Shaping a nanobody against ATP synthase subunit F

The target was ATP synthase subunit F from Thermoproteota. Its site was a largely helical surface, bordered by strands and a loop and rich in charged side chains, especially arginines.

Target sequence: MAARRVVVVADTYTVYAFRLLGVEGYSVNSPREAARVVESLIPREDVGLVLLSAEYFDEAREAVDRFRRARSDAVIARLPTVREPGRPMDVQRELLRALGMG

Starting nanobody: EVQLQASGGGLVQAGGSLRLSCAASRSIFSFSIAGWYRQAPGKQRELVASIASDGGTVYPDSVKGRFAISRDNAENTVYLQMNSLKPEDTAVYYCNTLLFNYKNFWGQGTQVTVSS

A model of the two together, with the target as the first chain:
């Protein structure tokens, strides 16, 4: 199986956490910026999974739907927003959960 | 059948600037998302900048504040202004346009080499 890349589209903190694990990420501050990033990932044929922060998923739904239509060979999935005061994000668990393994 | 011609690459010292151009064979940039992507040896192609039909732009953190994408619809051309260049920016740069029907087209790459 050819290696397929995972890309994270989320807030800066989440993106940096994923980058520590070697996962490409794009920091966004609004649903509109998230939508633009998702659409700009369509030509990235090496990308097999896009994890989009849950807080943007519904407002960026048009871009999500466009990605799905253009890229039947890939998956775009919700990355749950689990930032709680004083509780660090478990990047590895969230990745497994988004892949349906956790 | 859209053809894209990327140009403007070259050798530049760190801290320098380059301006890349991507000319389209048709009047399409008003109706598309245009983007610049780069690929360094041994790495995957990554997004560097994009500009949507409404003028909205996207940049990864690695180039924010240093690179600027712009579009001239009258000239059917998209530009990438690259400032404060670093050796890590060394790559082949490709332009792409993504049409409203989600067909996309790639230009041939232009080499950018940043010496330390």
């Amino acid at each position: 199986m050819a290696a397929r890349r995972v890309v994270v589209v989320a807030d800066t903190y989440t993106v940096y956490a994923f980058r520590l694990l070697g996962v490409e990420g794009y920091s966004v501050n609004s649903p509109r910026e998230a939508a633009r990033v998702v659409e700009s990932l369509i030509p990235r044929e090496d990308v097999g999974l896009v994890l989009l922060s849950a807080e943007y998923f519904d407002e960026a739904r048009e871009a999500v739907d466009r990605f799905r239509r253009a890229r039947s060979d890939a998956v775009i999935a919700r990355l749950p927003t689990v930032r709680e005061p004083g509780r660090p994000m478990d990047v590895q668990r969230e990745l497994l959960r988004a892949l349906g393994m956790g | 059948e859209v053809q894209l011609q990327a140009s403007g690459g070259g050798l530049v010292q760190a801290g320098g600037s380059l301006r890349l151009s991507c000319a389209a064979s048709r009047s399409i940039f008003s109706f598309s998302i245009a983007g610049w992507y780069r690929q360094a040896p041994g790495k995957q192609r990554e997004l560097v900048a994009s500009i949507a039909s409404d003028g909205g732009t996207v940049y990864p953190d690695s180039v924010k504040g240093r690179f600027a994408i712009s579009r001239d619809n009258a000239e059917n051309t998209v530009y990438l202004q690259m400032n404060s260049l670093k050796p890590e920016d060394t790559a082949v740069y490709y332009c792409n346009t993504l049409l409203f029907n989600y067909k996309n087209f790639w230009g041939q790459g232009t080499q950018v080499t940043v010496s330390s």

Numbering runs sequentially along each chain and follows no antibody scheme. All structures and outcomes here came from computational predictions of the interface, and none was measured.

In the starting model, the binder's framework lay against target Tyr26 and the stretch from Ser40 to Asp46. CDR2 met target Arg36, Val37 and Ser40, CDR1 touched Glu39, and CDR3 reached Ile42, Pro43, Arg66 and Ala70. Each mutant was made from, and compared with, the best design up to that point, which I call the working design.

Computationally, the binder carrying F100R bound more favorably than the starting design. Neither phenylalanine nor arginine at this CDR3 position made a steady target contact, and the salt bridge from binder Asp61 to target Arg19 disappeared, so the contacts did not explain the gain. An exposed position may simply have suited a charged side chain better than a hydrophobic ring. F100R entered the working design.

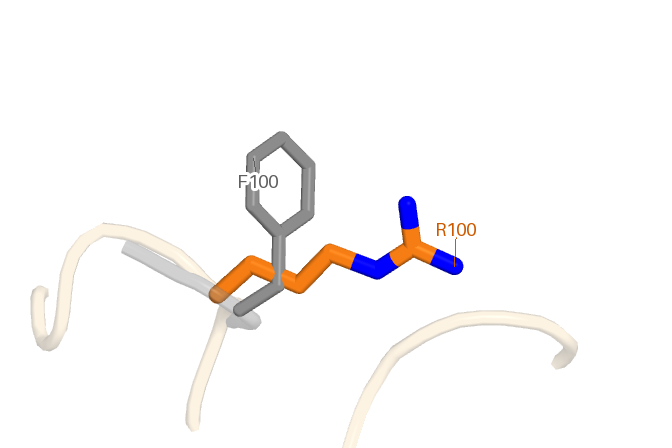
F100R in close-up, with the old side chain gray and the new one orange; target residues are blue in these views, but none lies near enough to appear here. Each close-up shows one of several predicted models, with close polar atoms joined by dashes; a bond that most other predictions lack is treated as absent in the text.

Put simply, N104T was predicted to make the binder stick less tightly. Asn104 in CDR3 packed against target Pro43, and threonine did too. Threonine branches right next to the backbone, which may have fitted this spot less comfortably despite the retained contact. Asn104 stayed.

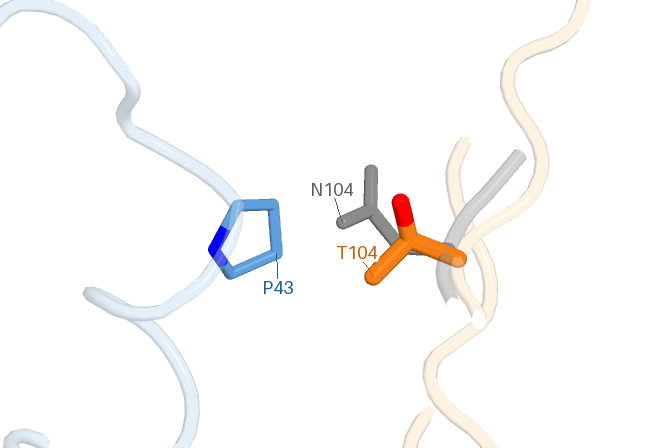
N104T beside target Pro43.

The modelled effect of Y102K was reduced target engagement. In the working design, Tyr102 of CDR3 lay against target Arg66, Arg69 and Ala70 and hydrogen-bonded to Arg69. Lysine still touched Arg69 and Ala70 and bonded to the Arg69 backbone, but it gave up Arg66 and placed a positive charge near that of Arg69. Repulsion was a plausible cause, although framework contacts also shifted, including loss of the salt bridge from binder Lys64 to target Glu33. The replacement was dropped.

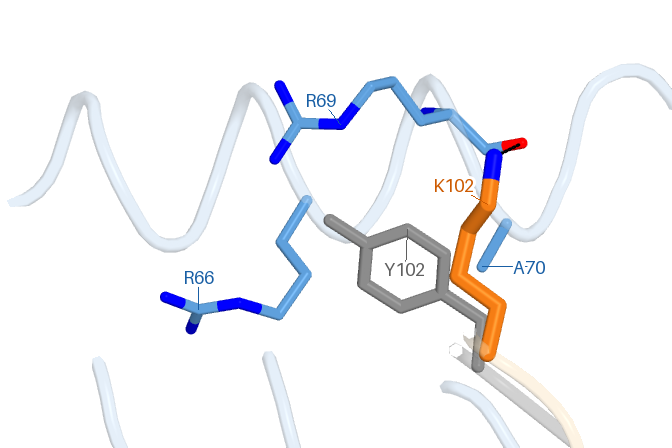
Y102K with target Arg66, Arg69 and Ala70.

Against the target, Y59N made for an essentially unchanged binder in the prediction. Neither side chain at this CDR2 position had a lasting contact with the target. Nearby, binder Asp61 traded a hydrogen bond to target Ser27 for the salt bridge with Arg19. With no net benefit, Tyr59 was kept.

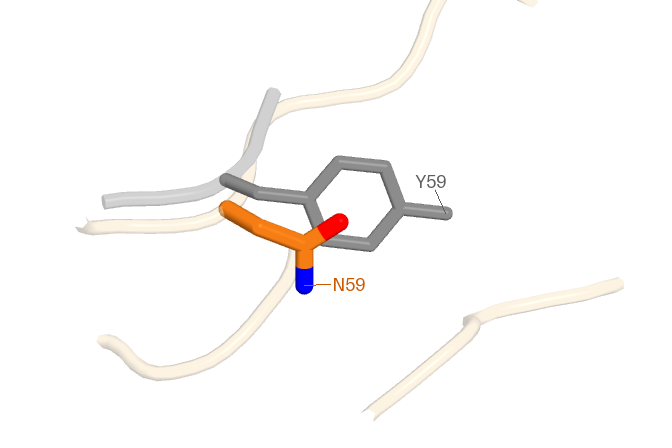
Y59N, with no target residue near enough to show.

What L98F did was lower predicted affinity sharply. Leu98 in CDR3 had rested on target Ile42, a natural pairing of aliphatic side chains. With phenylalanine, the binder could not be placed reliably on the target, so there were no new contacts to interpret. The flat, rigid ring may have fitted poorly where leucine sat. Leu98 remained.

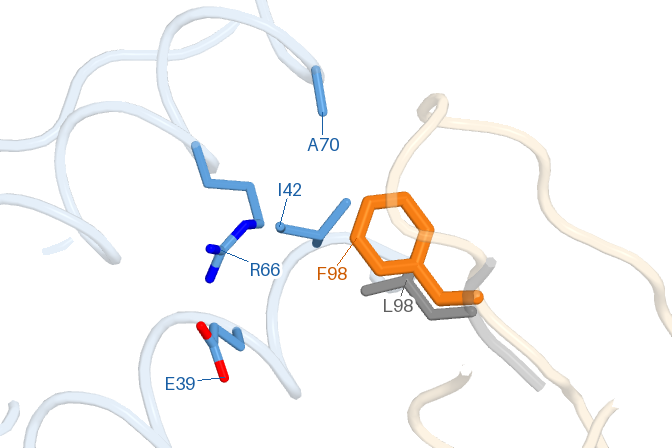
L98F with target Glu39, Ile42, Arg66 and Ala70.

The L98W mutant gave a predicted loss of affinity. Tryptophan kept leucine's contact with target Ile42 and extended to Ala70, while the framework lost the backbone hydrogen bond from Leu47 to target Tyr26 and the Lys64 salt bridge, gaining other contacts instead. Both aromatics fared worse than leucine, suggesting a preference for its shape. Size alone could not be the reason, since the larger ring did less harm. This replacement was also discarded.

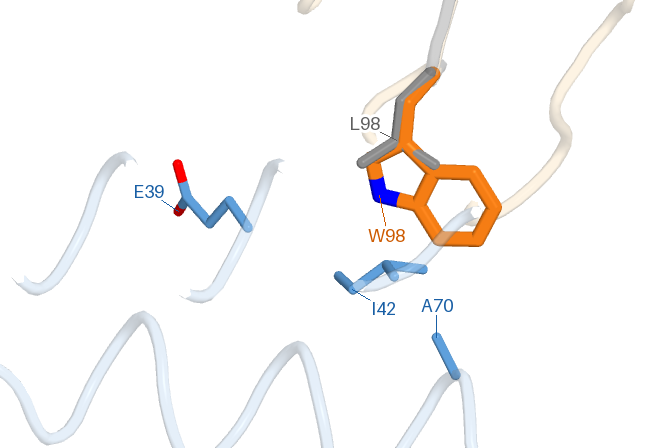
L98W with target Glu39, Ile42 and Ala70.

In the calculations, the binder carrying T57A bound comparably to the working design. Thr57 in CDR2 only grazed target Arg36, as did alanine, so the threonine hydroxyl apparently contributed little. Binder Gln44 picked up target Asp46 and Asp61 paired with Arg19, without changing the outcome. Thr57 was retained.

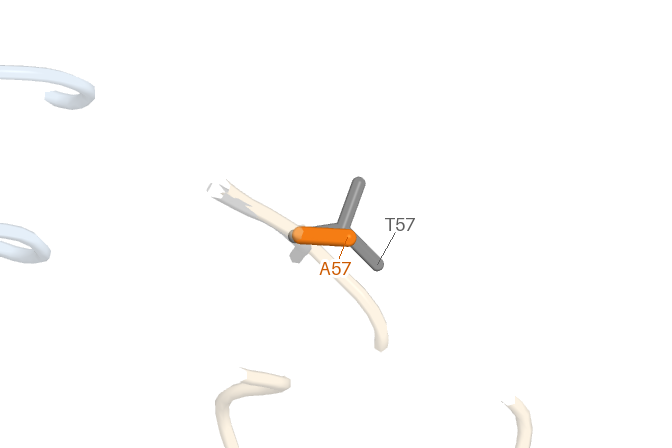
T57A, with no target residue within drawing distance.

In plain terms, Y102G was expected to make the binder hold on more tightly. Glycine surrendered the tyrosine's packing and hydrogen bond, and merely brushed target Ile42 and Ala70. However, the backbone of binder Leu99 now hydrogen-bonded to target Arg66, and binder Tyr37 packed on Pro43, though the Leu47 bond to Tyr26 was lost. Removing the side chain may have let CDR3 settle better, something the long, charged lysine would not have offered. The working design became F100R/Y102G.

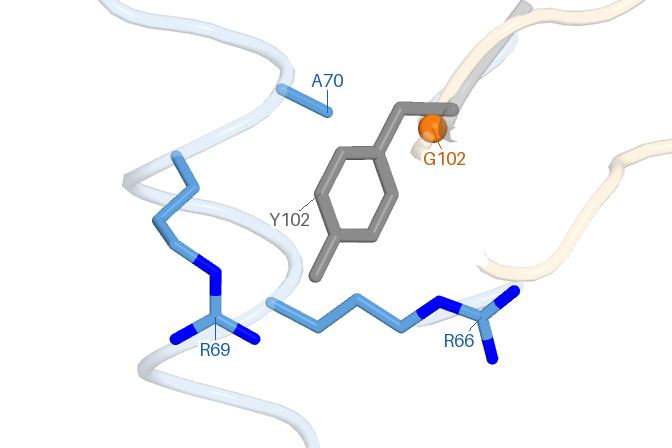
Y102G with target Arg66, Arg69 and Ala70.

The effect of S50E on computed target engagement was a large reduction. Ser50 in CDR2 had hydrogen-bonded to target Ser40, and the glutamate mutant yielded no trustworthy binding arrangement. A serine-to-serine bond leaves little room, so a longer, charged side chain probably crowded the interface, perhaps also meeting repulsion from target Glu39. Ser50 stayed.

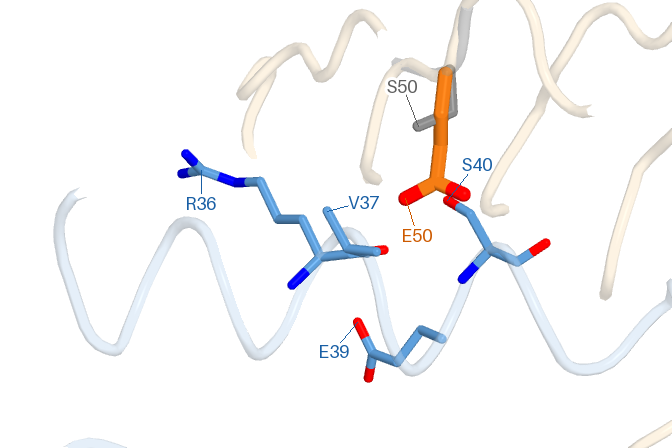
S50E laid onto the earlier design's pose, with target Arg36, Val37, Glu39 and Ser40.

I33H made for a binder predicted to be about as good as before. Ile33 in CDR1 packed against target Glu39, whereas histidine hydrogen-bonded to Ser40, and binder Leu98 took up contact with Glu39. The exchange appeared to be an even one, and it was not carried forward.

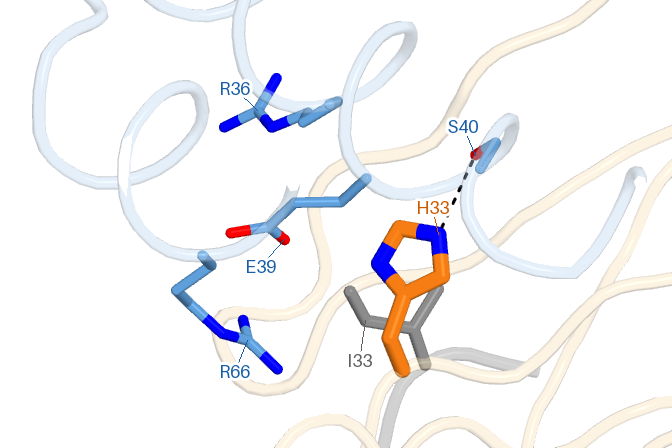
I33H with target Arg36, Glu39, Ser40 and Arg66.

As for N104I, it lowered predicted affinity. Isoleucine touched target Pro43 as asparagine had, but binder Asn96 lost its own contact with that proline. Threonine and isoleucine differ in polarity yet share a branch at the beta carbon, so that shape, or the missing amide, was a likely shared drawback. Asn104 was kept.

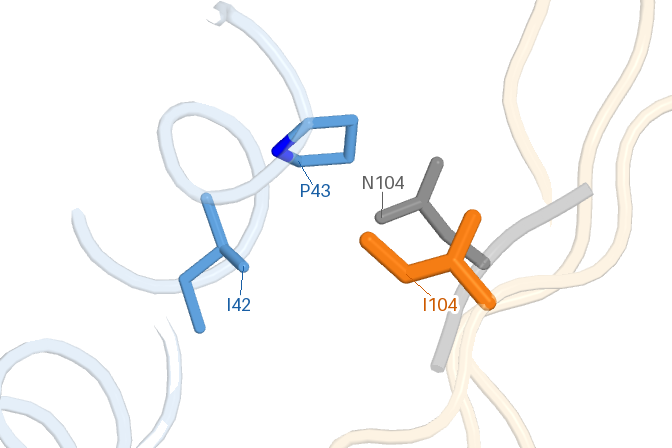
N104I beside target Ile42 and Pro43.

The R100L mutant showed a computed drop in affinity. By now binder Arg100 made glancing contact with target Arg66, while leucine had no persistent contact. So faint an encounter between like charges hardly explained the difference, but the result agreed with a preference for a polar side chain here. Arg100 remained.

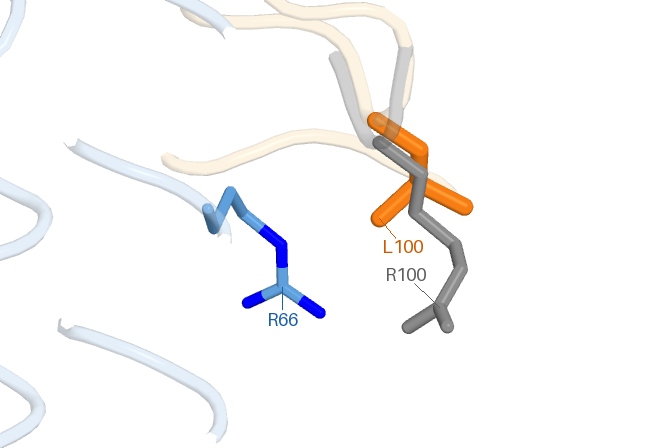
R100L near target Arg66.

Computationally, the binder carrying A52P bound less favorably than the working design. Ala52 in CDR2 only just reached target Arg36, and proline packed against it more fully. Proline also restricts the backbone and removes its amide hydrogen, which may have cost more than the added contact returned. Ala52 stayed.

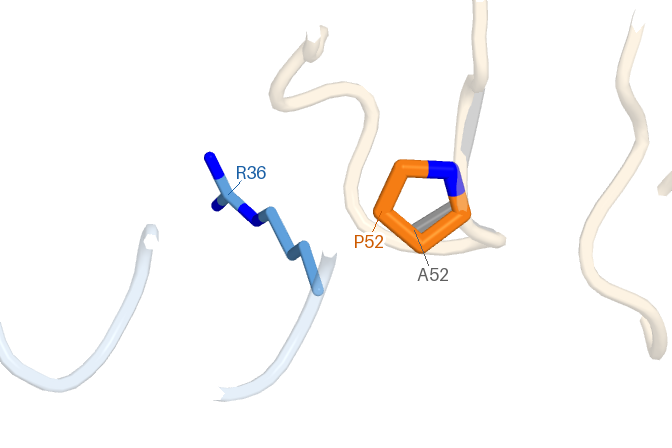
A52P beside target Arg36.

Simply put, R100F was predicted to make the binder stick far less tightly. The restored phenylalanine skimmed target Arg66 much as arginine had, and binder Leu47 even recovered its backbone hydrogen bond to target Tyr26. The contacts again gave no explanation, but arginine had now outperformed phenylalanine with either tyrosine or glycine at binder position 102. It was retained.

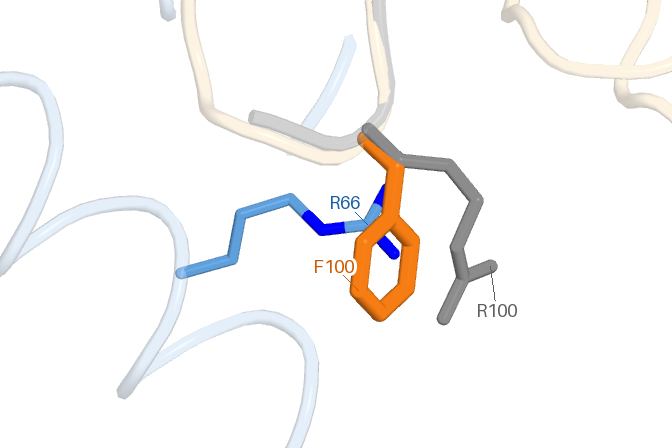
R100F near target Arg66.

With I33V, modelled target engagement was comparable to that of the working design. The shorter valine made only light contact with target Glu39 and Ser40, where isoleucine had packed on Glu39. As in the histidine mutant, binder Leu98 gained contact with Glu39, possibly compensating. Position 33 looked tolerant, and isoleucine was left in place.

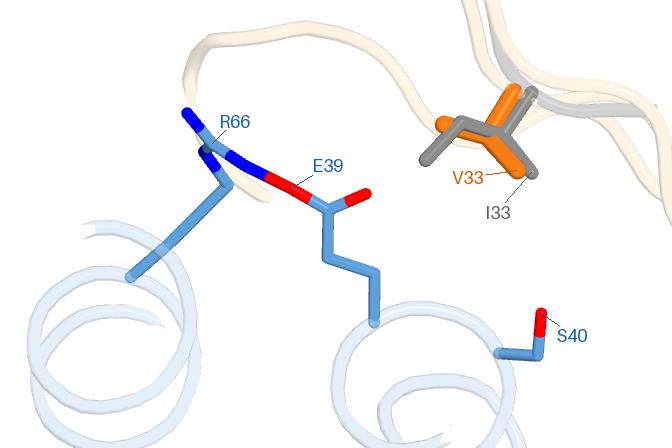
I33V with target Glu39, Ser40 and Arg66.

Against the target, S32L made for a better predicted binder. Ser32 in CDR1 had no stable target contact, but leucine reached Glu39 and Arg66. Both have hydrocarbon stretches beneath their charged tips, and covering these probably helped. Binder Ala52 also packed on target Arg36 and Leu98 on Glu39, while the Leu99 backbone bond to Arg66 was lost. S32L joined the working design.

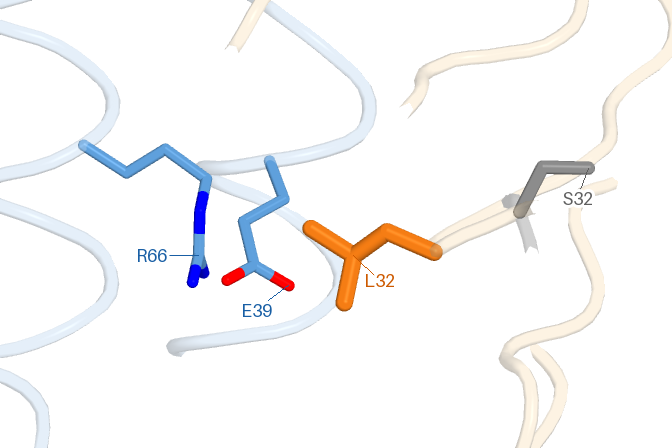
S32L with target Glu39 and Arg66.

What N96L did was reduce expected affinity. Both asparagine and leucine at this CDR3 position packed against target Pro43, and binder Ile33 added a contact with target Ser40. Nothing in those contacts accounted for the decline, though the amide may have helped support the base of the loop. Asn96 was kept.

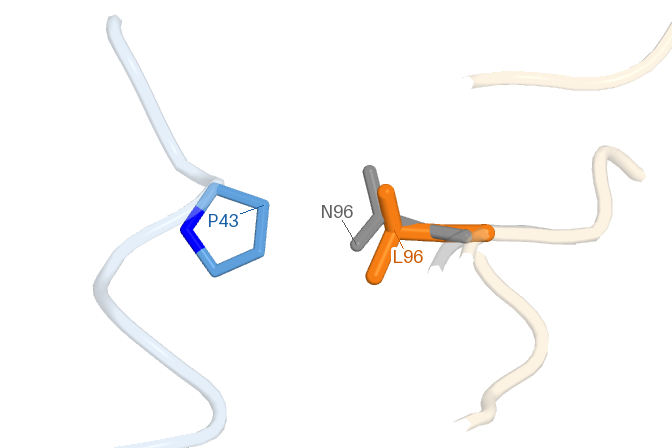
N96L beside target Pro43.

The best design overall was S32L/F100R/Y102G. It was predicted to bind far better than the starting nanobody, with moderate confidence in the modelled interface.

Final sequence: EVQLQASGGGLVQAGGSLRLSCAASRSIFSFLIAGWYRQAPGKQRELVASIASDGGTVYPDSVKGRFAISRDNAENTVYLQMNSLKPEDTAVYYCNTLLRNGKNFWGQGTQVTVSS

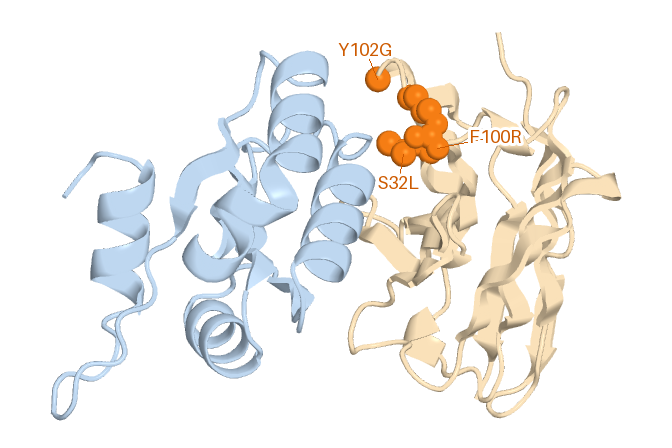
The whole final complex, with the target pale blue, the binder pale orange and the side chains that differ from the start as orange spheres.

Taken together, the predictions favored a binder that surrounded target Pro43 with Tyr37, Asn96, Asn104 and Trp106, and kept a small hydrogen-bonding Ser50 opposite target Ser40. They favored leucine at binder position 98 against target Glu39 and Ile42, and at 32 against Glu39 and Arg66. In CDR3, glycine at 102 and arginine at 100 did best, although the arginine's advantage had no clear contact behind it.

The final model also paired binder Asp54 with target Arg32 and Arg36, and Asp61 with Arg19. Binder Val58 covered target Arg36 and Val37, Leu47 lay on Tyr26 and Ser40, and Gln44 and Arg45 met the target around Arg5, Arg44 and Asp46. None of these binder residues was varied, so their individual worth remained untested. Binder positions 33, 57 and 59 tolerated the replacements tried.

The predictions argued most strongly against glutamate at binder position 50 and phenylalanine at 98 or 100. They also disfavored tryptophan at 98, leucine at 96 or 100, beta-branched residues at 104, proline at 52, and lysine at 102 beside the target's arginines.